The nanobody (VHH) in these trials covers a largely helical surface of its target, the lysozyme inhibitor LprI-like N-terminal domain-containing protein from Hyphomicrobiales. Small alanines lie there among longer polar and charged side chains. Every structure and binding effect here is a computer prediction, and none has been measured.

Target sequence: MRRLLLSACLVVLAAGSAAQAQECDRSDDSQSMMTICAGADYQAADAKLNAAYQDLVGRNDDKSNKLLQTAQRAWITFRDAECAYTTADSEGGSIHPMEVSQCLTELTNERIKQLTSGANCQEGDVSCDSPNEDEGDDPQ

Starting nanobody: EVQLVESGGGLVQAGGSLRLSCAASGSTISTSFVGWYRQAPGKQRVVVASIASTGIAFYSNSVKGRFTISRDNAKNTVYLQMNSLKPEDTAVYYCWLVDTDYDLYWGQGTQVTVSS

Co-folded model of the target and the binder:
Amino acid sequence: MRRLLLSACLVVLAAGSAAQAQECDRSDDSQSMMTICAGADYQAADAKLNAAYQDLVGRNDDKSNKLLQTAQRAWITFRDAECAYTTADSEGGSIHPMEVSQCLTELTNERIKQLTSGANCQEGDVSCDSPNEDEGDDPQ
Amino acid sequence: EVQLVESGGGLVQAGGSLRLSCAASGSTISTSFVGWYRQAPGKQRVVVASIASTGIAFYSNSVKGRFTISRDNAKNTVYLQMNSLKPEDTAVYYCWLVDTDYDLYWGQGTQVTVSS
Repeated sequence: MRRLLLSACLVVLAAGSAAQAQECDRSDDSQSMMTICAGADYQAADAKLNAAYQDLVGRNDDKSNKLLQTAQRAWITFRDAECAYTTADSEGGSIHPMEVSQCLTELTNERIKQLTSGANCQEGDVSCDSPNEDEGDDPQ
Repeated sequence: EVQLVESGGGLVQAGGSLRLSCAASGSTISTSFVGWYRQAPGKQRVVVASIASTGIAFYSNSVKGRFTISRDNAKNTVYLQMNSLKPEDTAVYYCWLVDTDYDLYWGQGTQVTVSS
């Protein structure tokens, strides 16, 4: 899906007559601008996901990072398949690219929540899972 | 296959500047999420800065406003401009790249030492 979205953006630029990419103007409610804005929303969510992922990688040991990589790859496969399924009714229609971007954004925002939930684990919650060290502190 | 080579580290006085470079080969940075970690002796490795393929950049609070990450896709190179350096910035700085399959690659690191 990420490659398809990049390809779709490249195809639009290659097939279209416009020489410049348009910036998202949220006051423009045309369908074409709403598609541009949905794409920008996805790009921002994807960048935020990658930043959250790398924050975990920096703090984790190598064993945890291998598990995290495996989970992230599985999640990408799920994300792409889910958005293909949920947007299938609009395939071939003019709203389809916008709907794909919106679906990707929604799932990406949920993934960000999953990845940052351990970071929100506070000092008072002794049952909180840590991706680091299995020992060294108080066994409750 | 993928190689990242850091350069630009060294010894500098507090308040000084350094520019780190990371040249990538075997993979393209144009579709990758790239950035820098640092690790001081006896400390946990931490994110310094990162930049998405779209150019969106992220900074840790300890370096925000002092460091600038940038990318040159034509040279397949990532830069870290470090200004107003402090002794606390002393660390080994590692370039990293995450490709579209979430494979992580690391450089060997470059030492930055900031003397007071």

Residues are numbered sequentially along each chain, not by an antibody scheme. At the start, the binder's CDR2 loop lies over the target's Gln43 to Ala51, its CDR1 and framework meet the stretch from Asn50 to Asn60, and its CDR3 reaches across to Gln69 through Ile76. Each trial makes one replacement in the best design so far and is compared with that design.

What does tryptophan do in place of the binder's Ile56, in CDR2? It is expected to hurt badly. Isoleucine rests against the target's Ala44 and Ala47, whereas the variant has no reliable placement on the target. The large indole ring may not fit where the loop lies so close to the helix.

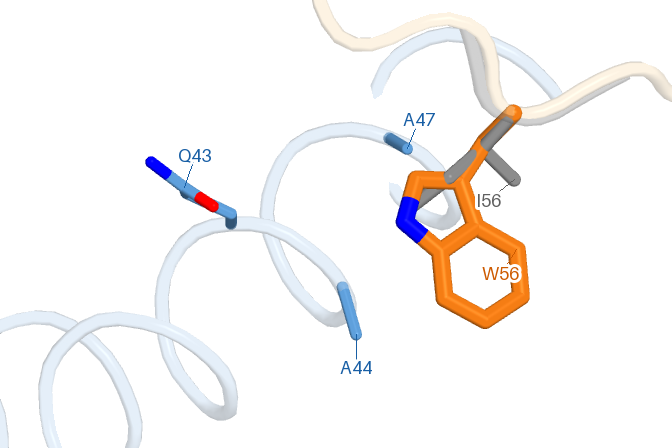
Tryptophan (orange) in place of Ile56 (gray), laid onto the earlier pose, with the target's Gln43, Ala44 and Ala47 (blue). Throughout, dashed lines are the polar contacts of just the one model drawn; some don't hold up in repeat predictions, and the text doesn't count them.

How does tyrosine fare in place of Asp103, in CDR3? The calculation strongly disfavors it. Aspartate forms a salt bridge with the target's Arg73 and a hydrogen bond with Gln69, but with tyrosine the binding arrangement becomes uncertain. Losing the negative charge opposite the arginine is a likely cause, though added bulk could also matter.

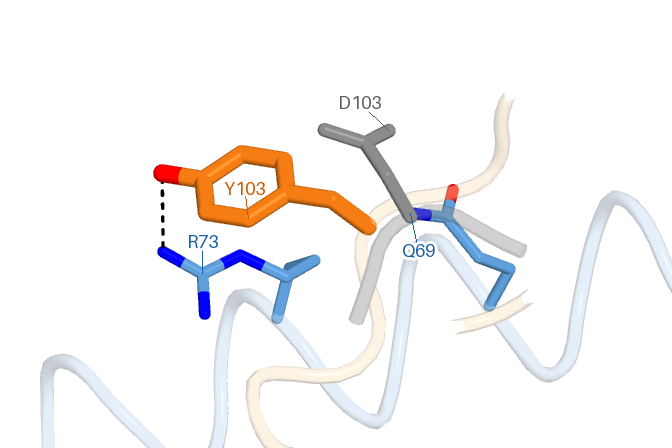
Tyrosine in place of Asp103, with the target's Gln69 and Arg73.

What about phenylalanine in place of the neighboring Tyr102? This is expected to hurt a great deal. Tyrosine lies against the target's Tyr53, Gln72 and Ile76, hydrogen-bonds to Asn50 and Gln72, and makes a backbone hydrogen bond with Gln69. Phenylalanine lacks only the hydroxyl, yet yields no dependable model of the complex, suggesting that this group helps anchor the loop.

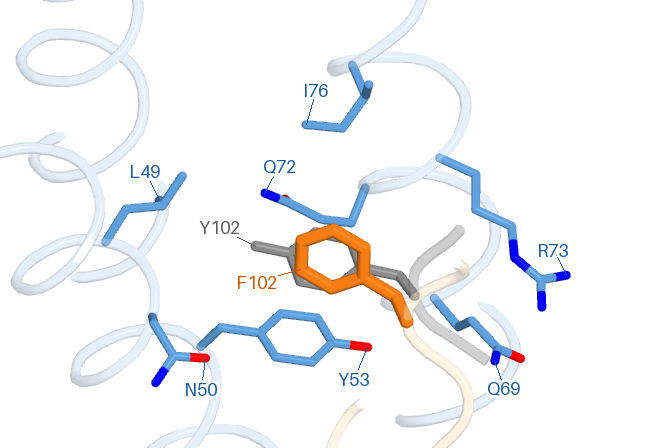
Phenylalanine in place of Tyr102, with target residues including Asn50, Tyr53, Gln72 and Ile76.

What follows from glutamine in place of Phe33, in CDR1? The replacement is heavily disfavored by the calculation. The phenyl ring covers the target's Asn50, Ala51 and Gln54, and without it the binder finds no convincing position. A flexible polar chain is probably a poor substitute for that broad nonpolar face.

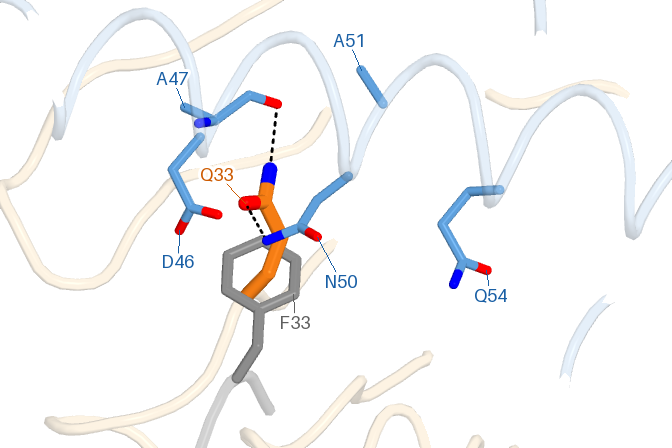
Glutamine in place of Phe33, with target residues including Asn50, Ala51 and Gln54.

And glutamine in place of Phe58, in CDR2? It is expected to hurt. Phenylalanine touches the target's Ala47, Lys48 and Ala51, while glutamine keeps only the alanines, and the binder shifts. New contacts form elsewhere, but the binder's Arg45 loses its hydrogen bond to the backbone of the target's Val57. Alanine methyl groups offer an amide no polar partner, which may explain the cost.

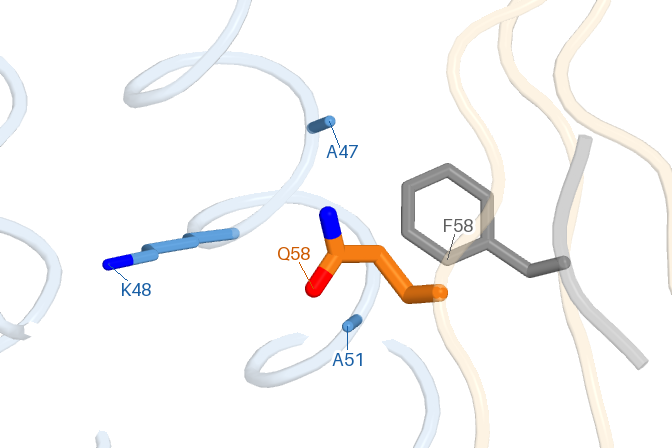
Glutamine in place of Phe58, with the target's Ala47, Lys48 and Ala51.

How does histidine do in place of Phe33? The calculation disfavors it. Histidine hydrogen-bonds to the target's Asp46 and touches Ala47 and Asn50, but gives up Ala51 and Gln54. Among other changes, the binder's Tyr37 loses a hydrogen bond to the target's Gln54. With the glutamine result, this suggests that a ring is useful here and a nonpolar ring more so.

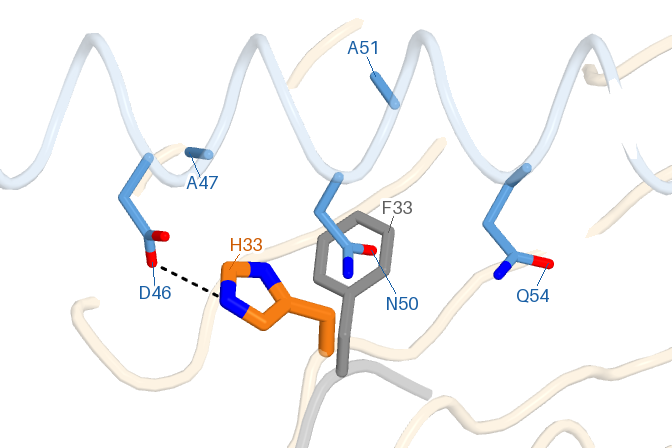
Histidine in place of Phe33, with the target's Asp46, Ala47, Asn50, Ala51 and Gln54.

What is the effect of isoleucine in place of Phe58? It is expected to help, and it joins the best design so far. Isoleucine keeps the contacts with the target's Ala47, Lys48 and Ala51. The binder's Val47 now meets the target's Asp55 and its Ile56 meets Gln43, although Arg45 loses its bond to the Val57 backbone. A more compact hydrophobic side chain may let the neighboring surfaces settle together.

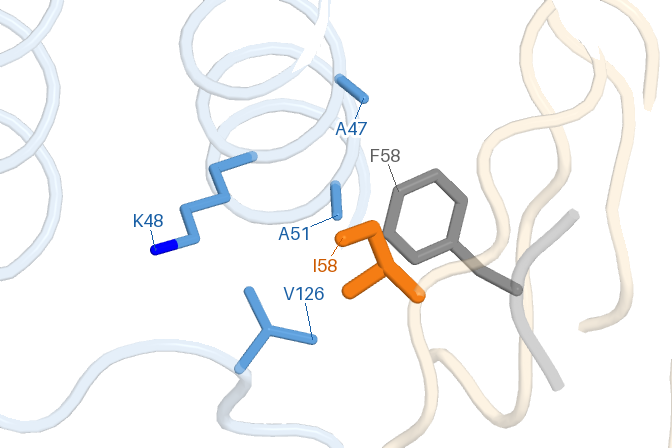
Isoleucine in place of Phe58, with target residues including Ala47, Lys48 and Ala51.

What happens with asparagine in place of Asp101, in CDR3? The calculation is essentially indifferent, so aspartate stays. Both residues make a backbone hydrogen bond with the target's Arg73. That bond does not need a charged side chain, which probably explains the tolerance.

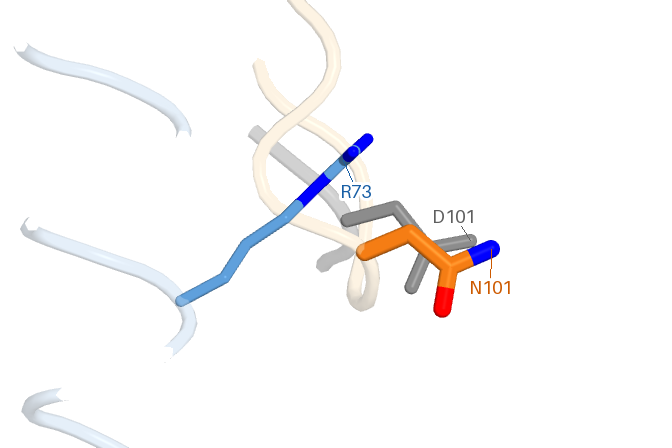
Asparagine in place of Asp101, with the target's Arg73.

What comes of asparagine in place of Tyr102? It is expected to hurt severely. Tyrosine here lies along the target's Tyr53, Gln72 and Ile76 and bonds to Gln69 and Gln72, while the variant cannot be placed with any assurance. Asparagine can form hydrogen bonds, but presumably lacks the ring's reach and surface.

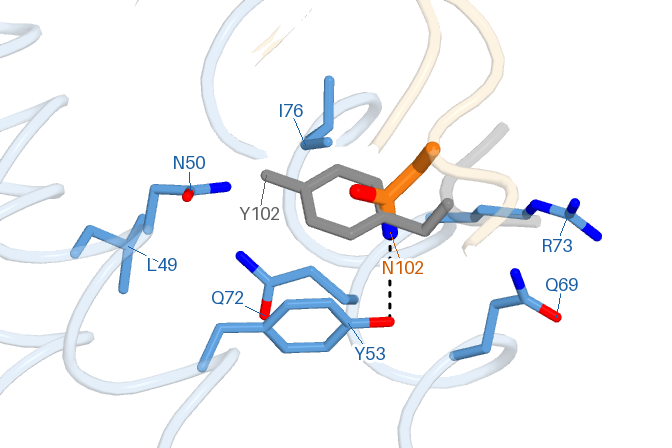
Asparagine in place of Tyr102, with target residues including Tyr53, Gln69, Gln72 and Ile76.

How about aspartate in place of Tyr102? The calculation strongly disfavors this too, and no trustworthy complex emerges. Although the target's Arg73 is nearby, a short charged group is unlikely to replace a ring's contact with Tyr53 and Ile76. The position seems to need ring and hydroxyl together.

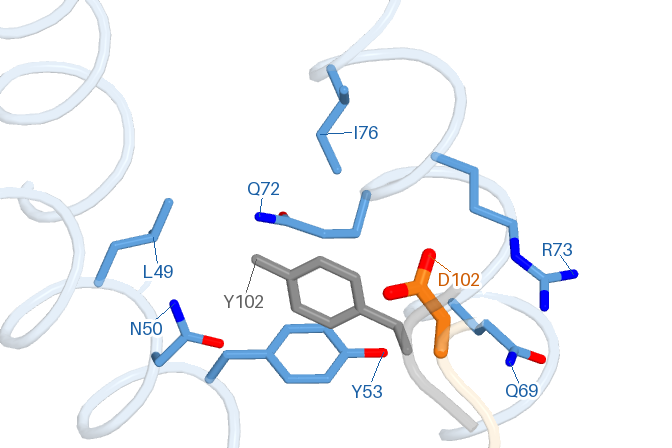
Aspartate in place of Tyr102, laid onto the earlier pose, with target residues including Tyr53, Arg73 and Ile76.

What does leucine do in place of Ile56? It is expected to hurt. In the best design so far, isoleucine touches the target's Gln43 and Ala47, whereas leucine touches Ala44 and Ala47. The two are equal in size but branch at different carbons, so this result, like the tryptophan one, points to a site that is sensitive to shape.

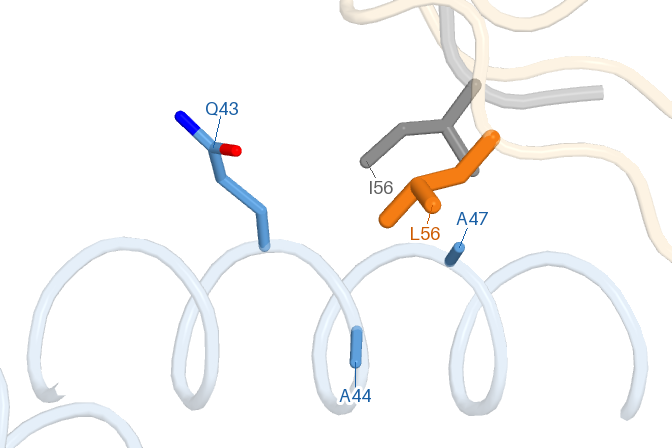
Leucine in place of Ile56, with the target's Gln43, Ala44 and Ala47.

What of threonine in place of the binder's Ala57, in CDR2? It is disfavored by the calculation. Neither residue makes lasting contact with the target, although the binder's Phe33 trades the target's Asp46 for Ala51. The contacts do not explain the result.

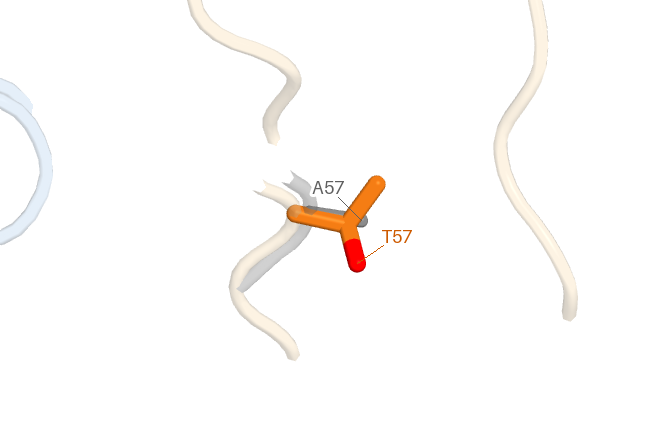
Threonine in place of Ala57, with the old binder laid onto the new pose and no target residue close enough to draw.

How does leucine fare in place of Val98, in CDR3? It is expected to help and is carried forward alongside Ile58. Valine touches the target's Gln54, and leucine reaches Tyr53 as well. Extra nonpolar contact with that ring plausibly outweighs the contact that the binder's Ile58 loses with Lys48.

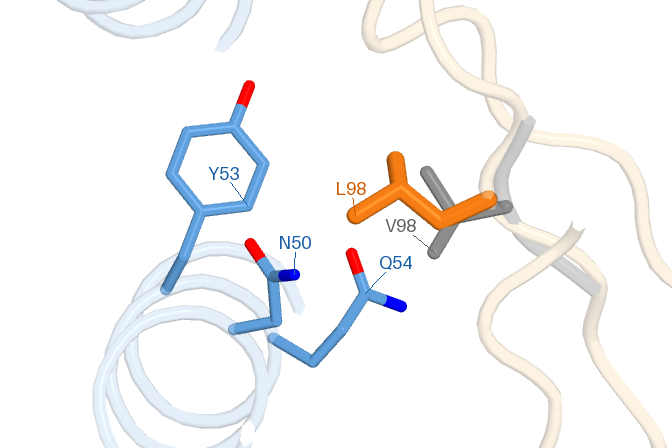
Leucine in place of Val98, with the target's Asn50, Tyr53 and Gln54.

With Leu98 present, what does asparagine do in place of Tyr102? Again the calculation strongly disfavors it, leaving the binder's position unresolved. Tyrosine hydrogen-bonds to the target's Asn50 and Gln72 and lies against Tyr53 and Ile76. Leucine's added contact with Tyr53 apparently cannot compensate for losing all this.

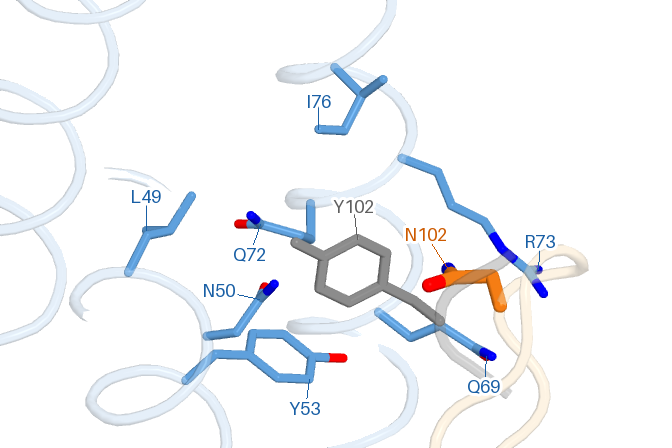
Asparagine in place of Tyr102, laid onto the earlier pose, with target residues including Asn50, Tyr53, Gln72 and Ile76.

What results from tyrosine in place of the binder's Ile58? The replacement is expected to hurt. Tyrosine keeps the target's Ala47 and Ala51, regains Lys48 and hydrogen-bonds to the backbone of Ala44 and Lys48, while the binder's Arg45 recovers its bond to the Val57 backbone. These gains do not account for the outcome, but phenylalanine also trails isoleucine, so a ring may be too bulky here.

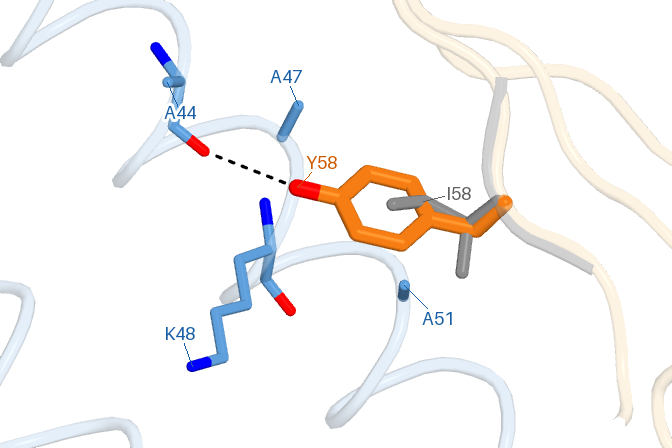
Tyrosine in place of Ile58, with the old binder laid onto the new pose, and the target's Ala44, Ala47, Lys48 and Ala51.

And proline in place of Ile58? The calculation disfavors it. Proline touches the target's Ala47 and Ala51 just as isoleucine does, so the contacts leave the difference unexplained. It may cover them less fully, or its constrained backbone may strain this end of CDR2.

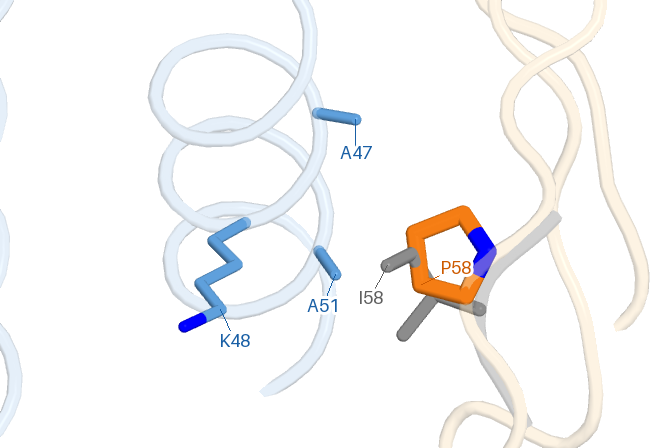
Proline in place of Ile58, with the target's Ala47, Lys48 and Ala51.

What does serine do in place of Leu104, in CDR3? It is favored by the calculation and is kept. Leucine only grazes the target's Gln54 and Val57, and serine makes no persistent contact. Elsewhere, the binder's Trp96 gains the target's Tyr53 and Val57, and its Ser50 hydrogen-bonds to Gln54. The binder's Tyr37 loses bonds to Gln54 and the Gly58 backbone, and its Gln44 leaves Arg59. The benefit is probably indirect, with the smaller residue making room for Trp96.

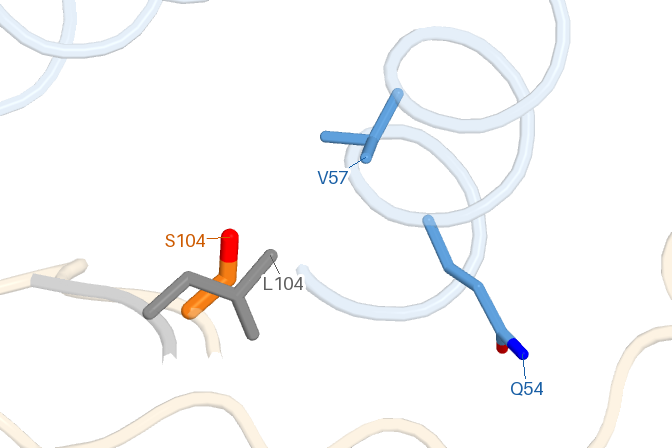
Serine in place of Leu104, with the target's Gln54 and Val57.

What happens with lysine in place of the binder's Thr54, in CDR2? It is expected to make little difference, and threonine remains. Either side chain touches the target's Gln43, and lysine adds no salt bridge. This position at the edge of the interface may leave its charge in solvent.

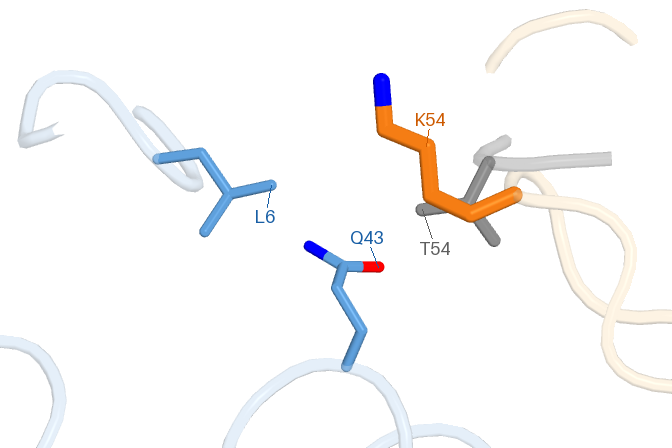
Lysine in place of Thr54, with the target's Leu6 and Gln43.

The best design overall carries Ile58, Leu98 and Ser104. The calculation favors it by a wide margin over the starting nanobody and models its interface with confidence.

Final nanobody: EVQLVESGGGLVQAGGSLRLSCAASGSTISTSFVGWYRQAPGKQRVVVASIASTGIAIYSNSVKGRFTISRDNAKNTVYLQMNSLKPEDTAVYYCWLLDTDYDSYWGQGTQVTVSS

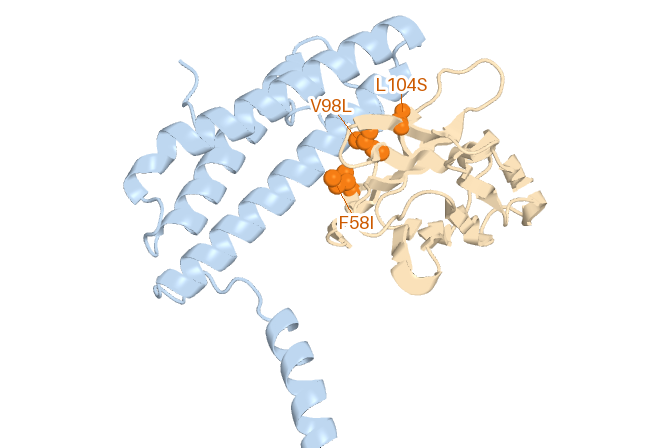
The final complex, with the target in pale blue, the binder in pale orange and the side chains that differ from the start as orange spheres.

For this target, the predictions favor a CDR3 anchored by Tyr102, with its ring against the target's Tyr53 and Ile76 and its hydroxyl available to Asn50 or Gln72. Next to it they favor Asp103, a small acid facing the target's Arg73 and Gln69.

Along the alanine-rich helix, they favor well-fitted nonpolar side chains on the binder: phenylalanine at 33 and isoleucine at 56 and 58. Near the target's Tyr53 and Val57, they favor leucine at binder position 98 and a small serine at 104, with Trp96 resting on both target residues. Binder positions 54 and 101 tolerate the replacements tried.

The predictions argue against any of the tested substitutes for Tyr102, against tyrosine at 103, and against polar residues at 33. They also disfavor tryptophan or leucine at 56, threonine at 57, and rings or glutamine at 58, where a close fit appears to matter more than added hydrogen bonds.